# Side-chain replacements in an antibody Fv modelled against UPF0235 protein EPN93_19390

## The starting design

The starting design was an antibody Fv, with heavy (HC) and light (LC) variable domains, modelled on UPF0235 protein EPN93_19390 from an unclassified Spirochaetota bacterium. All structures and binding effects described here were predicted rather than measured.

Target sequence: MSYGIWMSAGYCMESKQISRIDIRVAPKSSQSKIVIEESARIKVFVNSPPADGKANAECIRLMARALDISKSRIEIEKGASARTKRIAITGLTTDEILKRLTHHVESSR

Starting design: VH: QVQLVQSGAEVKKPGASVKVSCKASGFNITNIVIHWVRQAPGQRLEWMGWINLKEGKIIYDAKFQGRVTITRDTSASTAYMELSSLRSEDTAVYYCARLGNGFVTKHVWGQGTLVTVSS VL: DIVMTQSPDSLAVSLGERATINCKSSQSVLVSDINADALAWYQQKPGQPPKLLIYWASLRASGVPDRFSGSGSGTDFTLTISSLQAEDVAVYYCKQNLNLVTFGGGTKVEIK

Predicted starting complex, target first:
Amino acid sequence: MSYGIWMSAGYCMESKQISRIDIRVAPKSSQSKIVIEESARIKVFVNSPPADGKANAECIRLMARALDISKSRIEIEKGASARTKRIAITGLTTDEILKRLTHHVESSR
Amino acid sequence: QVQLVQSGAEVKKPGASVKVSCKASGFNITNIVIHWVRQAPGQRLEWMGWINLKEGKIIYDAKFQGRVTITRDTSASTAYMELSSLRSEDTAVYYCARLGNGFVTKHVWGQGTLVTVSS
Amino acid sequence: DIVMTQSPDSLAVSLGERATINCKSSQSVLVSDINADALAWYQQKPGQPPKLLIYWASLRASGVPDRFSGSGSGTDFTLTISSLQAEDVAVYYCKQNLNLVTFGGGTKVEIK
Repeated sequence: MSYGIWMSAGYCMESKQISRIDIRVAPKSSQSKIVIEESARIKVFVNSPPADGKANAECIRLMARALDISKSRIEIEKGASARTKRIAITGLTTDEILKRLTHHVESSR
Repeated sequence: QVQLVQSGAEVKKPGASVKVSCKASGFNITNIVIHWVRQAPGQRLEWMGWINLKEGKIIYDAKFQGRVTITRDTSASTAYMELSSLRSEDTAVYYCARLGNGFVTKHVWGQGTLVTVSS
Repeated sequence: DIVMTQSPDSLAVSLGERATINCKSSQSVLVSDINADALAWYQQKPGQPPKLLIYWASLRASGVPDRFSGSGSGTDFTLTISSLQAEDVAVYYCKQNLNLVTFGGGTKVEIK
């Protein structure tokens, strides 16, 4: 991703790194956690039911905790009503996301 | 952390079989996958297959399908690799390893088991 | 299946100089779910099992010196040793794990 392509005199337009990952959500689970499959797919188990955005809210909360960032930096960009969701993450590079998820999974496994 | 300790070196005749063990020890691992990789003297690393110690799912490389059998003893946290109909070309160091999918940062290799096939 | 091709087969580099090892895959090793390449680099010294250096194409494993770096994406990857040390004499392997597992043929690094 390119930022700073456009700049005006006296201002630098702040551009934010936006990184995207796909996750799979399993609602109505007895567990609330993130699991990484051997295929490198990210599976998020949530207690919440799939309706009323509750599963999505819990998913965002779990991801924010795993990445050690605020919830406001995480958005479900695609698949809000689907099992497979695309998560947009502001302010972290893909490398940073991979490192933080790796640390989280190793700590909670 | 995970440690992988393999059984000792073996000398076999052509046509025989060999079974190499790989004992895993570690903490908080509920879904450990053990890979088998061999290396003939002076040659490249050659992947043979993997097994999930908990679930028992097994994947083989096509090259070894039919001659290799990978098994497990979940209660002993041990994986086994048995190679049958041995030939001199099977002389190699056999490794078990935790190679991971990129989310396992402590990749662990067993110490290797030399299998020598000679008449 | 995915073929991993390394170049060169061997490399002689003076102490303190840069060593560059290339790895090409026959098809993309991108894991689309996480937008990252399933590509690792290993170091193997004589009589020892391989040791992980780099994962996800560019991330250094714990305890690996800063002089080791990985770069590239898609099908073309590079391992760089910025200032070769005597202890870096080894064979280096790339590995993909997008579809099964395949190792490259190895690159032997020697002191010139």

Numbering is sequential along each chain, and residues without an HC or LC label belong to the target.

The Fv lay across a helix and neighbouring strands. HC Phe103, LC Ile34 and LC Trp56 covered a hydrophobic patch that included Ile21, Ile36, Ala40, Ile42, Leu98 and Leu101. HC Val33, HC Trp50 and HC Asn101 surrounded the loop residue Glu38, while HC Thr105 hydrogen-bonded to Glu106. Each step was made on, and compared with, the best design so far, called the reference.

## Step 1: LC S58R

LC Ser58, in CDR-L2, only grazed Asp95 on the target helix. With arginine there, computed binding went up, and the variant became the reference. LC Arg58 formed a salt bridge with Asp95, probably because its long, positive side chain reached a carboxylate that serine could hardly engage.

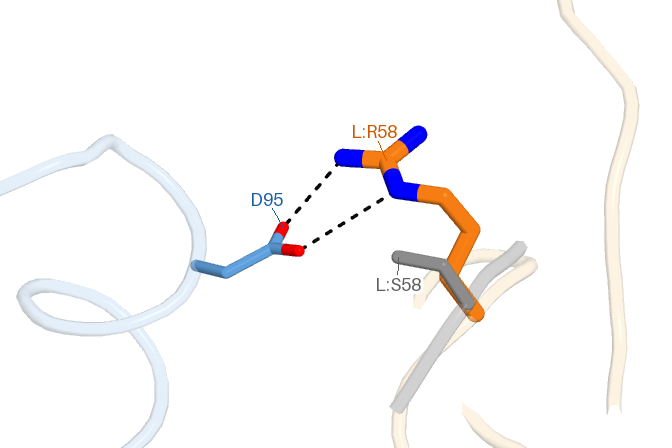
LC S58R beside Asp95, with the old side chain in gray, the new one in orange and target residues in blue. Only one of the repeated predictions is pictured each time, with dashes for its possible hydrogen bonds; the text follows the consensus of the predictions, so the two can differ.

## Step 2: LC I34W

LC Ile34, in CDR-L1, packed against Ile21, Ile42 and Leu98. The tryptophan variant was expected to be a weaker binder and was dropped. The indole reached Ile36 and Leu101 and hydrogen-bonded to the Ala40 backbone, but left Ile21. HC Phe103 lost Leu98 and Leu101, suggesting that the large ring competed with it for the patch.

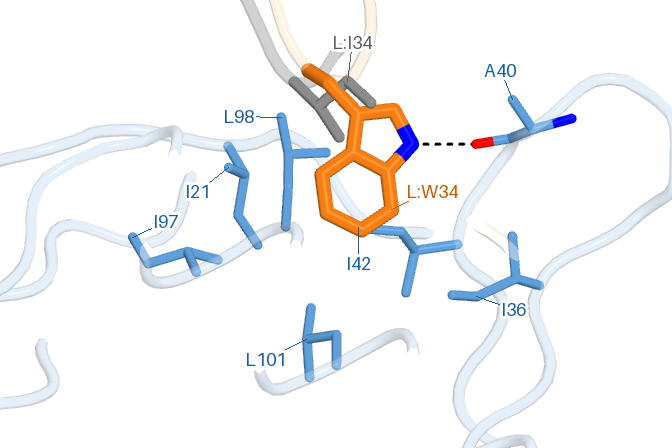
LC I34W among Ile21, Ile36, Ala40, Ile42, Leu98 and Leu101.

## Step 3: HC H35D

HC His35, in CDR-H1, hydrogen-bonded to Glu38 in the reference. Aspartate left computed binding about the same and was not kept. It made no lasting target contact, but HC Asn52 gained a hydrogen bond to Glu38, which may have compensated.

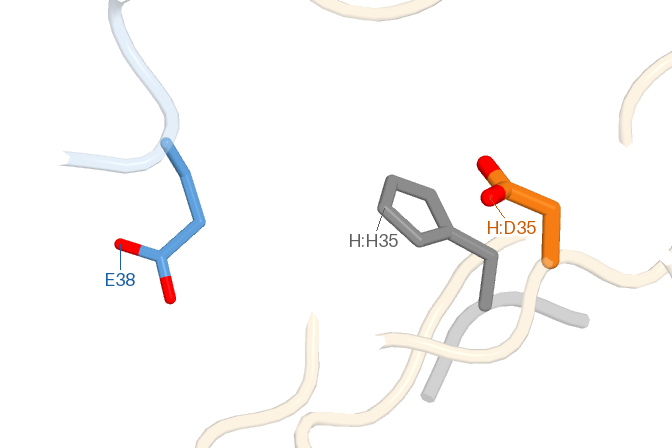
HC H35D near Glu38.

## Step 4: LC I34P, N35G, Y55D and R58I

LC Ile34 sat on the hydrophobic patch and LC Arg58 paired with Asp95. LC Asn35 brushed Thr94, and the framework residue LC Tyr55 brushed Lys99 and Thr102. Computed binding fell sharply, and the set was discarded. The variant could not be placed reliably on the target. A distorted CDR-L1 and the missing salt bridge were plausible causes, but no single replacement could be blamed.

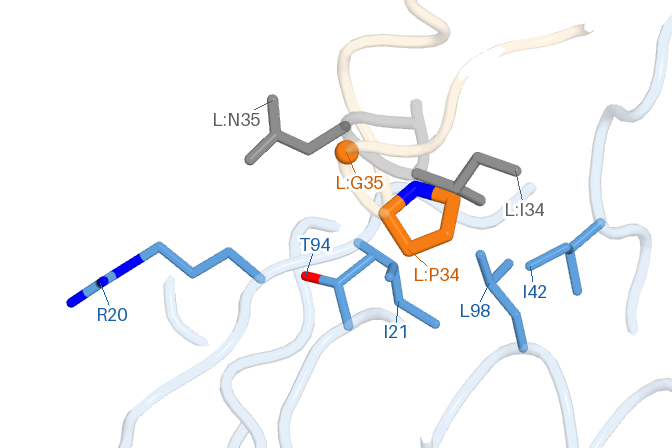
LC I34P and N35G, laid onto the earlier design's pose, near Arg20, Ile21, Ile42, Thr94 and Leu98.

## Step 5: LC R58H

Histidine replaced the arginine that formed the salt bridge to Asp95. Computed binding was essentially unchanged, so arginine stayed. LC His58 hydrogen-bonded to Asp95 and packed against it, suggesting that a well-placed donor could serve about as well as a full charge.

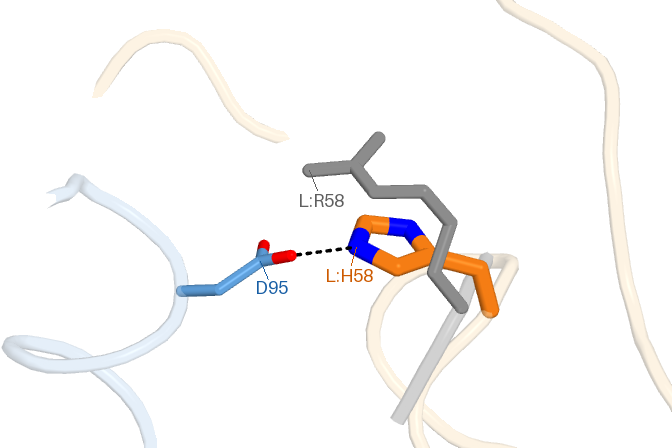
LC R58H beside Asp95.

## Step 6: HC N31D with LC I34V, R58N and L59Y

HC Asn31 had no persistent target contact, LC Ile34 lay on the patch, and LC Arg58 paired with Asp95. LC Leu59 rested on Asp95, Leu98 and Lys99. The combination was expected to be a much weaker binder and was set aside. No dependable bound arrangement emerged, so contacts could not explain the loss.

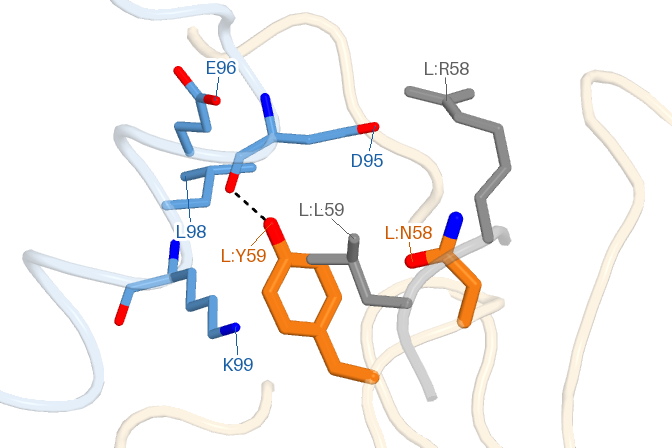
LC L59Y and R58N near Asp95, Glu96, Leu98 and Lys99.

## Step 7: LC I34V

This replacement alone removed one carbon from the side chain touching Ile21, Ile42 and Leu98. Computed binding rose, and valine entered the reference. It kept the same partners, so the contacts did not explain the gain. Given the tryptophan result, a compact side chain may simply have fitted more easily. Valine by itself evidently did not account for the loss in step 6.

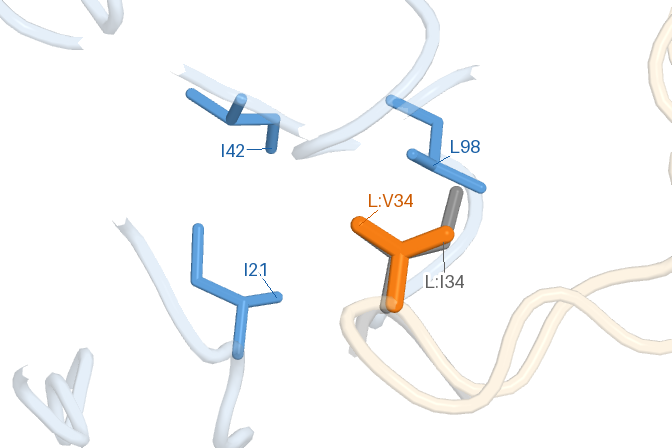
LC I34V against Ile21, Ile42 and Leu98.

## Step 8: HC G100D

HC Gly100, in CDR-H3, lay at the edge of contact with Glu38. Computed binding went down with aspartate, and glycine was retained. The new side chain found no stable partner. Repulsion from Glu38, or the loss of glycine's backbone freedom, could have been responsible.

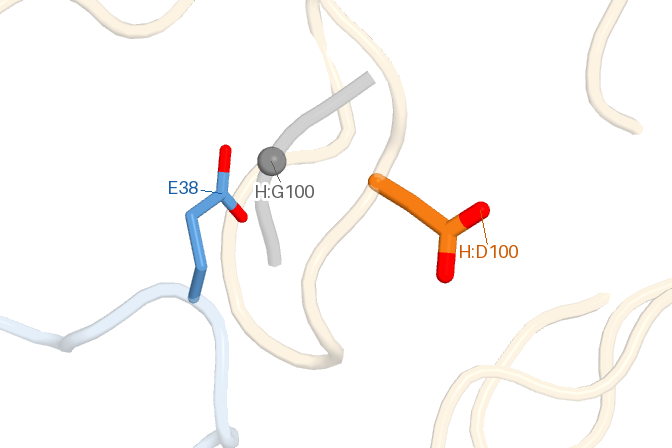
HC G100D near Glu38.

## Step 9: LC L59Y

LC Leu59 packed on Asp95 and Lys99 in the current reference. Tyrosine gave what was expected to be a weaker binder and was not adopted. It kept both contacts and added a hydrogen bond to Asp95, so no local loss explained the result. The rigid ring may have suited the helix surface less well than leucine.

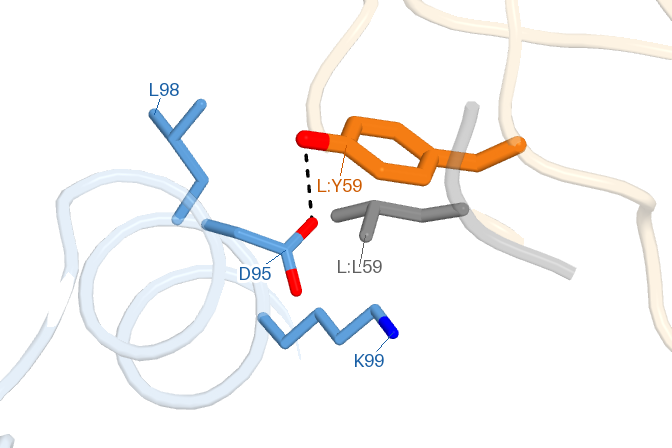
LC L59Y beside Asp95, Leu98 and Lys99.

## Step 10: LC V31N, S32T, D33F and L98D

LC Val31 packed on Ala40, while LC Ser32 and LC Leu98 had no regular target contact. LC Asp33 made a backbone-to-backbone hydrogen bond with Asp22 and a salt bridge with Arg24, but its charge lay close to that of Asp22. Computed binding went up, and all four replacements were carried forward.

LC Phe33 kept the backbone bond and packed on Ser39, Ala40 and Arg41. LC Asn31 hydrogen-bonded to the Ser39 backbone, and the unchanged LC Asn35 to the Arg20 backbone. LC Thr32 grazed Asp22, and LC Asp98 made no lasting contact. Relief of repulsion, added packing and new backbone bonds probably outweighed the lost salt bridge, although their shares were not separated.

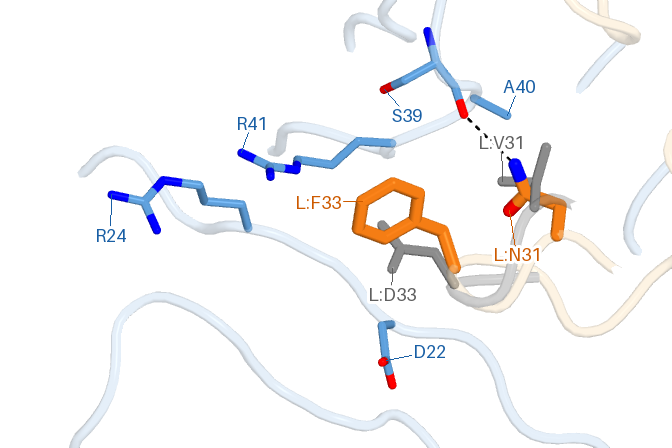
LC D33F and V31N with Asp22, Arg24, Ser39, Ala40 and Arg41.

## Step 11: HC T105A with LC N31K, F33L and Y55F

HC Thr105 bonded to Glu106 through both backbone and side chain. LC Asn31 bonded to Ser39, LC Phe33 covered Ser39 to Arg41, and LC Tyr55 lightly touched Lys99 and Thr102. The variant was expected to be a weaker binder, and the reference stood.

HC Ala105 kept only the backbone bond, and LC Lys31 traded the Ser39 bond for packing on Ala40. LC Leu33 packed on Asp22 and Arg41, and LC Phe55 only grazed Thr102. HC Phe103 also lost Ala40 and Leu98. Any of these changes could have contributed.

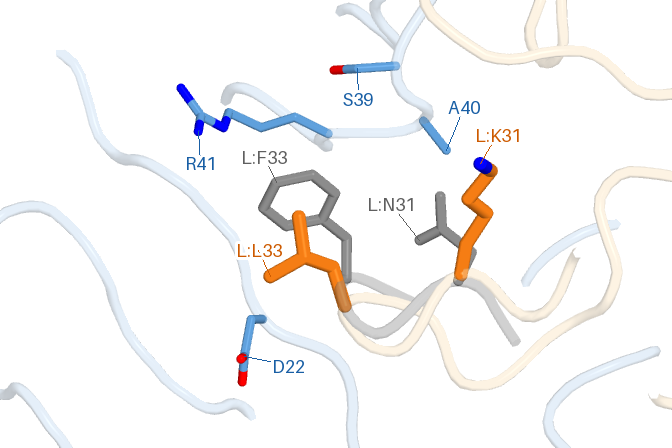
LC F33L and N31K with Asp22, Ser39, Ala40 and Arg41.

## Step 12: HC V33H, H35K and N101F with LC N35T

HC Val33 and HC Asn101 packed on Glu38, and HC His35 hydrogen-bonded to it. HC Asn101 and LC Asn35 bonded to the backbones of Glu37 and Arg20, respectively. Computed binding declined, and none of the replacements was kept.

HC His33 still packed on Glu38, HC Lys35 formed a salt bridge with it, and HC Phe101 spread over Glu38 to Ala40. However, neither HC Phe101 nor LC Thr35 preserved the bonds to the target backbone, which may have mattered more than the gains.

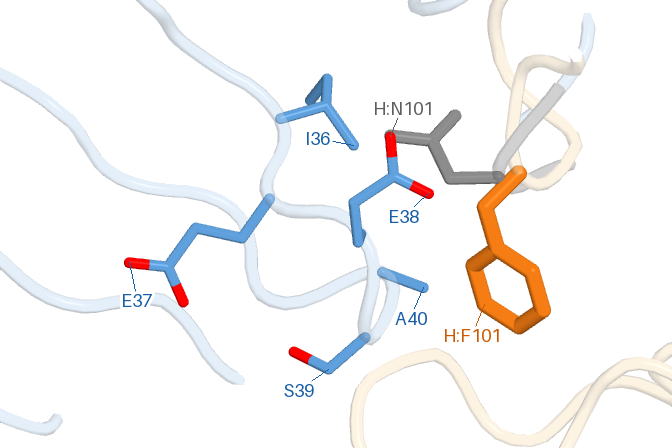
HC N101F beside the target segment from Ile36 to Ala40.

## Step 13: HC G102P

HC Gly102 made only marginal contact with Thr102 of the target. Proline made little difference to computed binding and was not taken forward. It brushed Glu38 and Ala40 instead. The loop apparently tolerated a rigid residue here without benefiting from it.

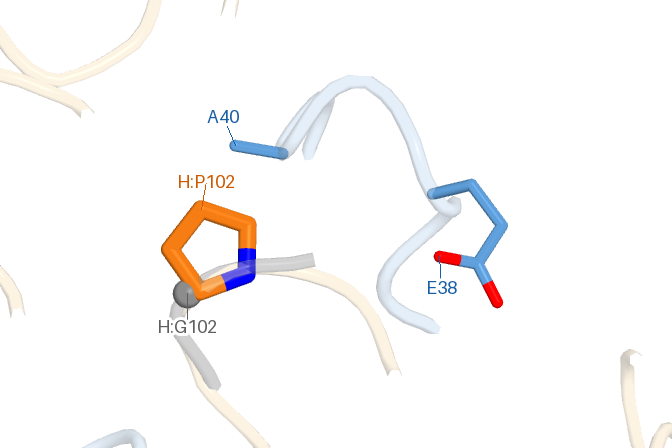
HC G102P near Glu38 and Ala40.

## Step 14: HC V104I

HC Val104, in CDR-H3, just reached Glu106. The isoleucine variant was expected to bind about equally well, leaving the reference in place. It skimmed Val105 as well as Glu106, probably too lightly to matter.

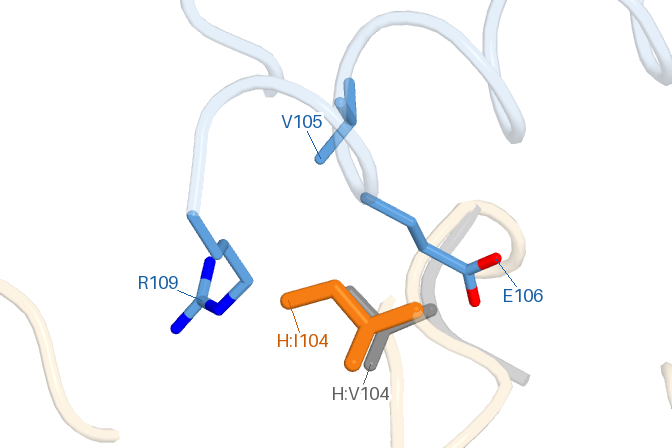
HC V104I near Val105, Glu106 and Arg109.

## Step 15: HC K57E and I58T with LC D37N and D98N

These positions, in CDR-H2, CDR-L1 and CDR-L3, had no sustained contact with the target. Computed binding stayed level, and the set was not retained. The new residues also made none, which probably explained why even a charge reversal had no apparent net effect.

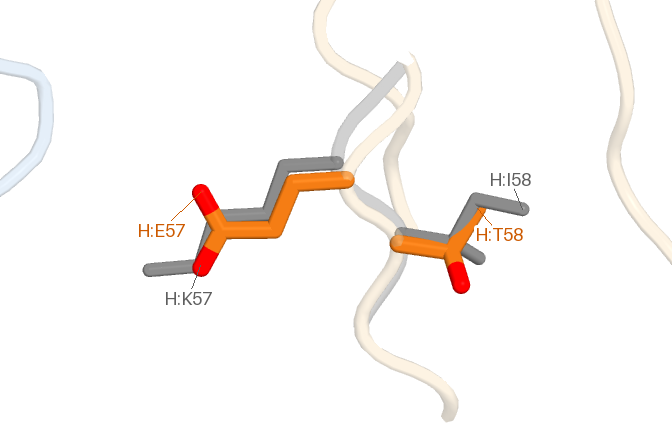
HC K57E and I58T, with no target residue close enough to be drawn.

## Step 16: HC V33I with LC N31H, Y55K and R58A

HC Val33 packed on Glu38, LC Asn31 bonded to Ser39, LC Tyr55 grazed Lys99 and Thr102, and LC Arg58 paired with Asp95. This variant was expected to be a far weaker binder and was rejected.

HC Ile33 and LC His31 preserved their predecessors' contacts, but LC Lys55 and LC Ala58 no longer engaged the helix. The HC His35 bond to Glu38 and the HC Thr105 backbone bond to Glu106 also disappeared, although HC Arg98 gained a salt bridge with Glu38. A loosened hold on the helix was a likely cause, shared among the replacements in unknown proportions.

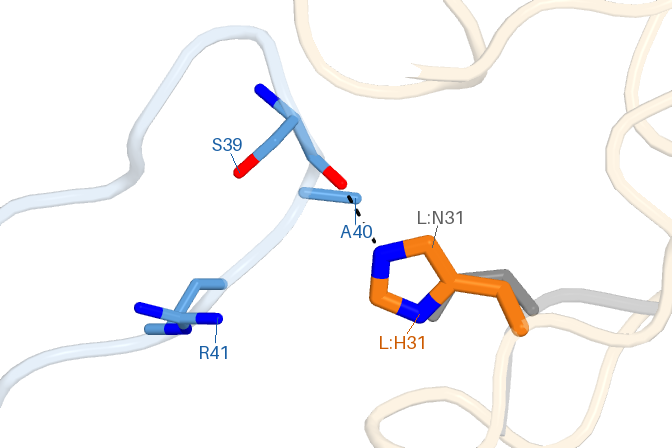
LC N31H beside Ser39, Ala40 and Arg41.

## Step 17: HC W50Y

HC Trp50, in CDR-H2, packed against Glu38. With tyrosine, computed binding barely moved, and tryptophan remained. The smaller ring made the same contact, suggesting that either aromatic face sufficed.

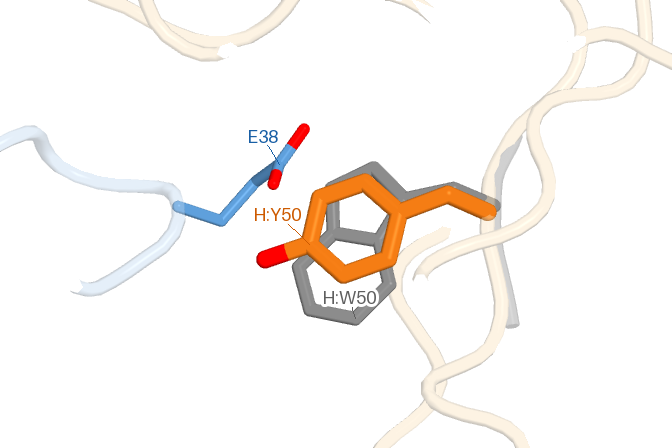
HC W50Y against Glu38.

## Step 18: HC N28T, L99I and V104I with LC V101I

HC Asn28 grazed Arg109 and HC Val104 grazed Glu106, while HC Leu99 and LC Val101 had no consistent target contact. Computed binding went up, and this variant became the reference.

HC Thr28 and HC Ile104 still touched the target only lightly, and the other two positions remained unengaged, so the contacts did not explain the gain. HC V104I alone had been neutral. Better support for the loops was possible but not demonstrated.

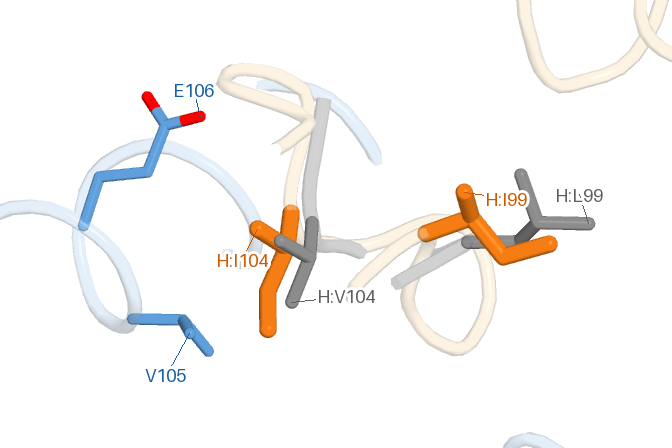
HC V104I and L99I near Val105 and Glu106.

## The resulting design

The best design came from step 18. It carried HC N28T, L99I and V104I with LC V31N, S32T, D33F, I34V, S58R, L98D and V101I. Its interface was predicted with confidence, and it was expected to be a much stronger binder than the starting design.

Final design: VH: QVQLVQSGAEVKKPGASVKVSCKASGFTITNIVIHWVRQAPGQRLEWMGWINLKEGKIIYDAKFQGRVTITRDTSASTAYMELSSLRSEDTAVYYCARIGNGFITKHVWGQGTLVTVSS VL: DIVMTQSPDSLAVSLGERATINCKSSQSVLNTFVNADALAWYQQKPGQPPKLLIYWARLRASGVPDRFSGSGSGTDFTLTISSLQAEDVAVYYCKQNDNLITFGGGTKVEIK

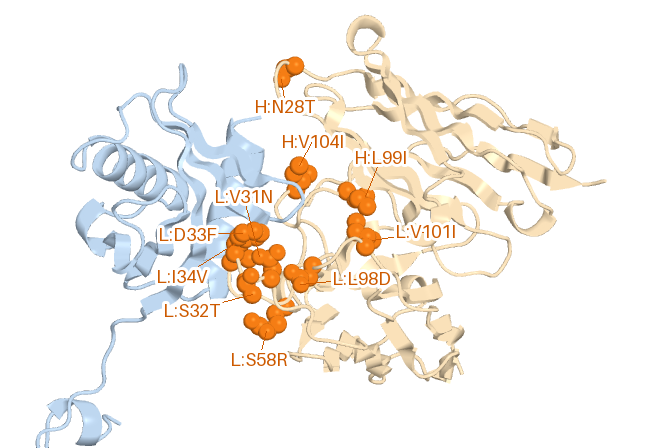
The whole final complex, with the target in pale blue, the binder in pale orange and side chains that differ from the start as orange spheres.

## What the predictions favored

On the hydrophobic patch around Leu98, the predictions favored a compact valine at LC 34 beside the aromatic HC Phe103 and LC Trp56, though those two were never varied. Along the helix, they favored arginine or histidine at LC 58 for Asp95, and leucine at LC 59. The best design also kept a hydroxyl at HC 105 for Glu106.

At the strands and loop, the favored arrangement combined phenylalanine at LC 33 with asparagines at LC 31, LC 35 and HC 101 that bonded to the target backbone. That evidence came from grouped replacements. Glu38 accepted either tryptophan or tyrosine at HC 50.

The predictions argued against tryptophan at LC 34, tyrosine at LC 59, aspartate at HC 100, and combinations that gave up the Asp95 contact or the backbone hydrogen bonds. Added contacts did not reliably raise computed binding, particularly when they displaced existing ones.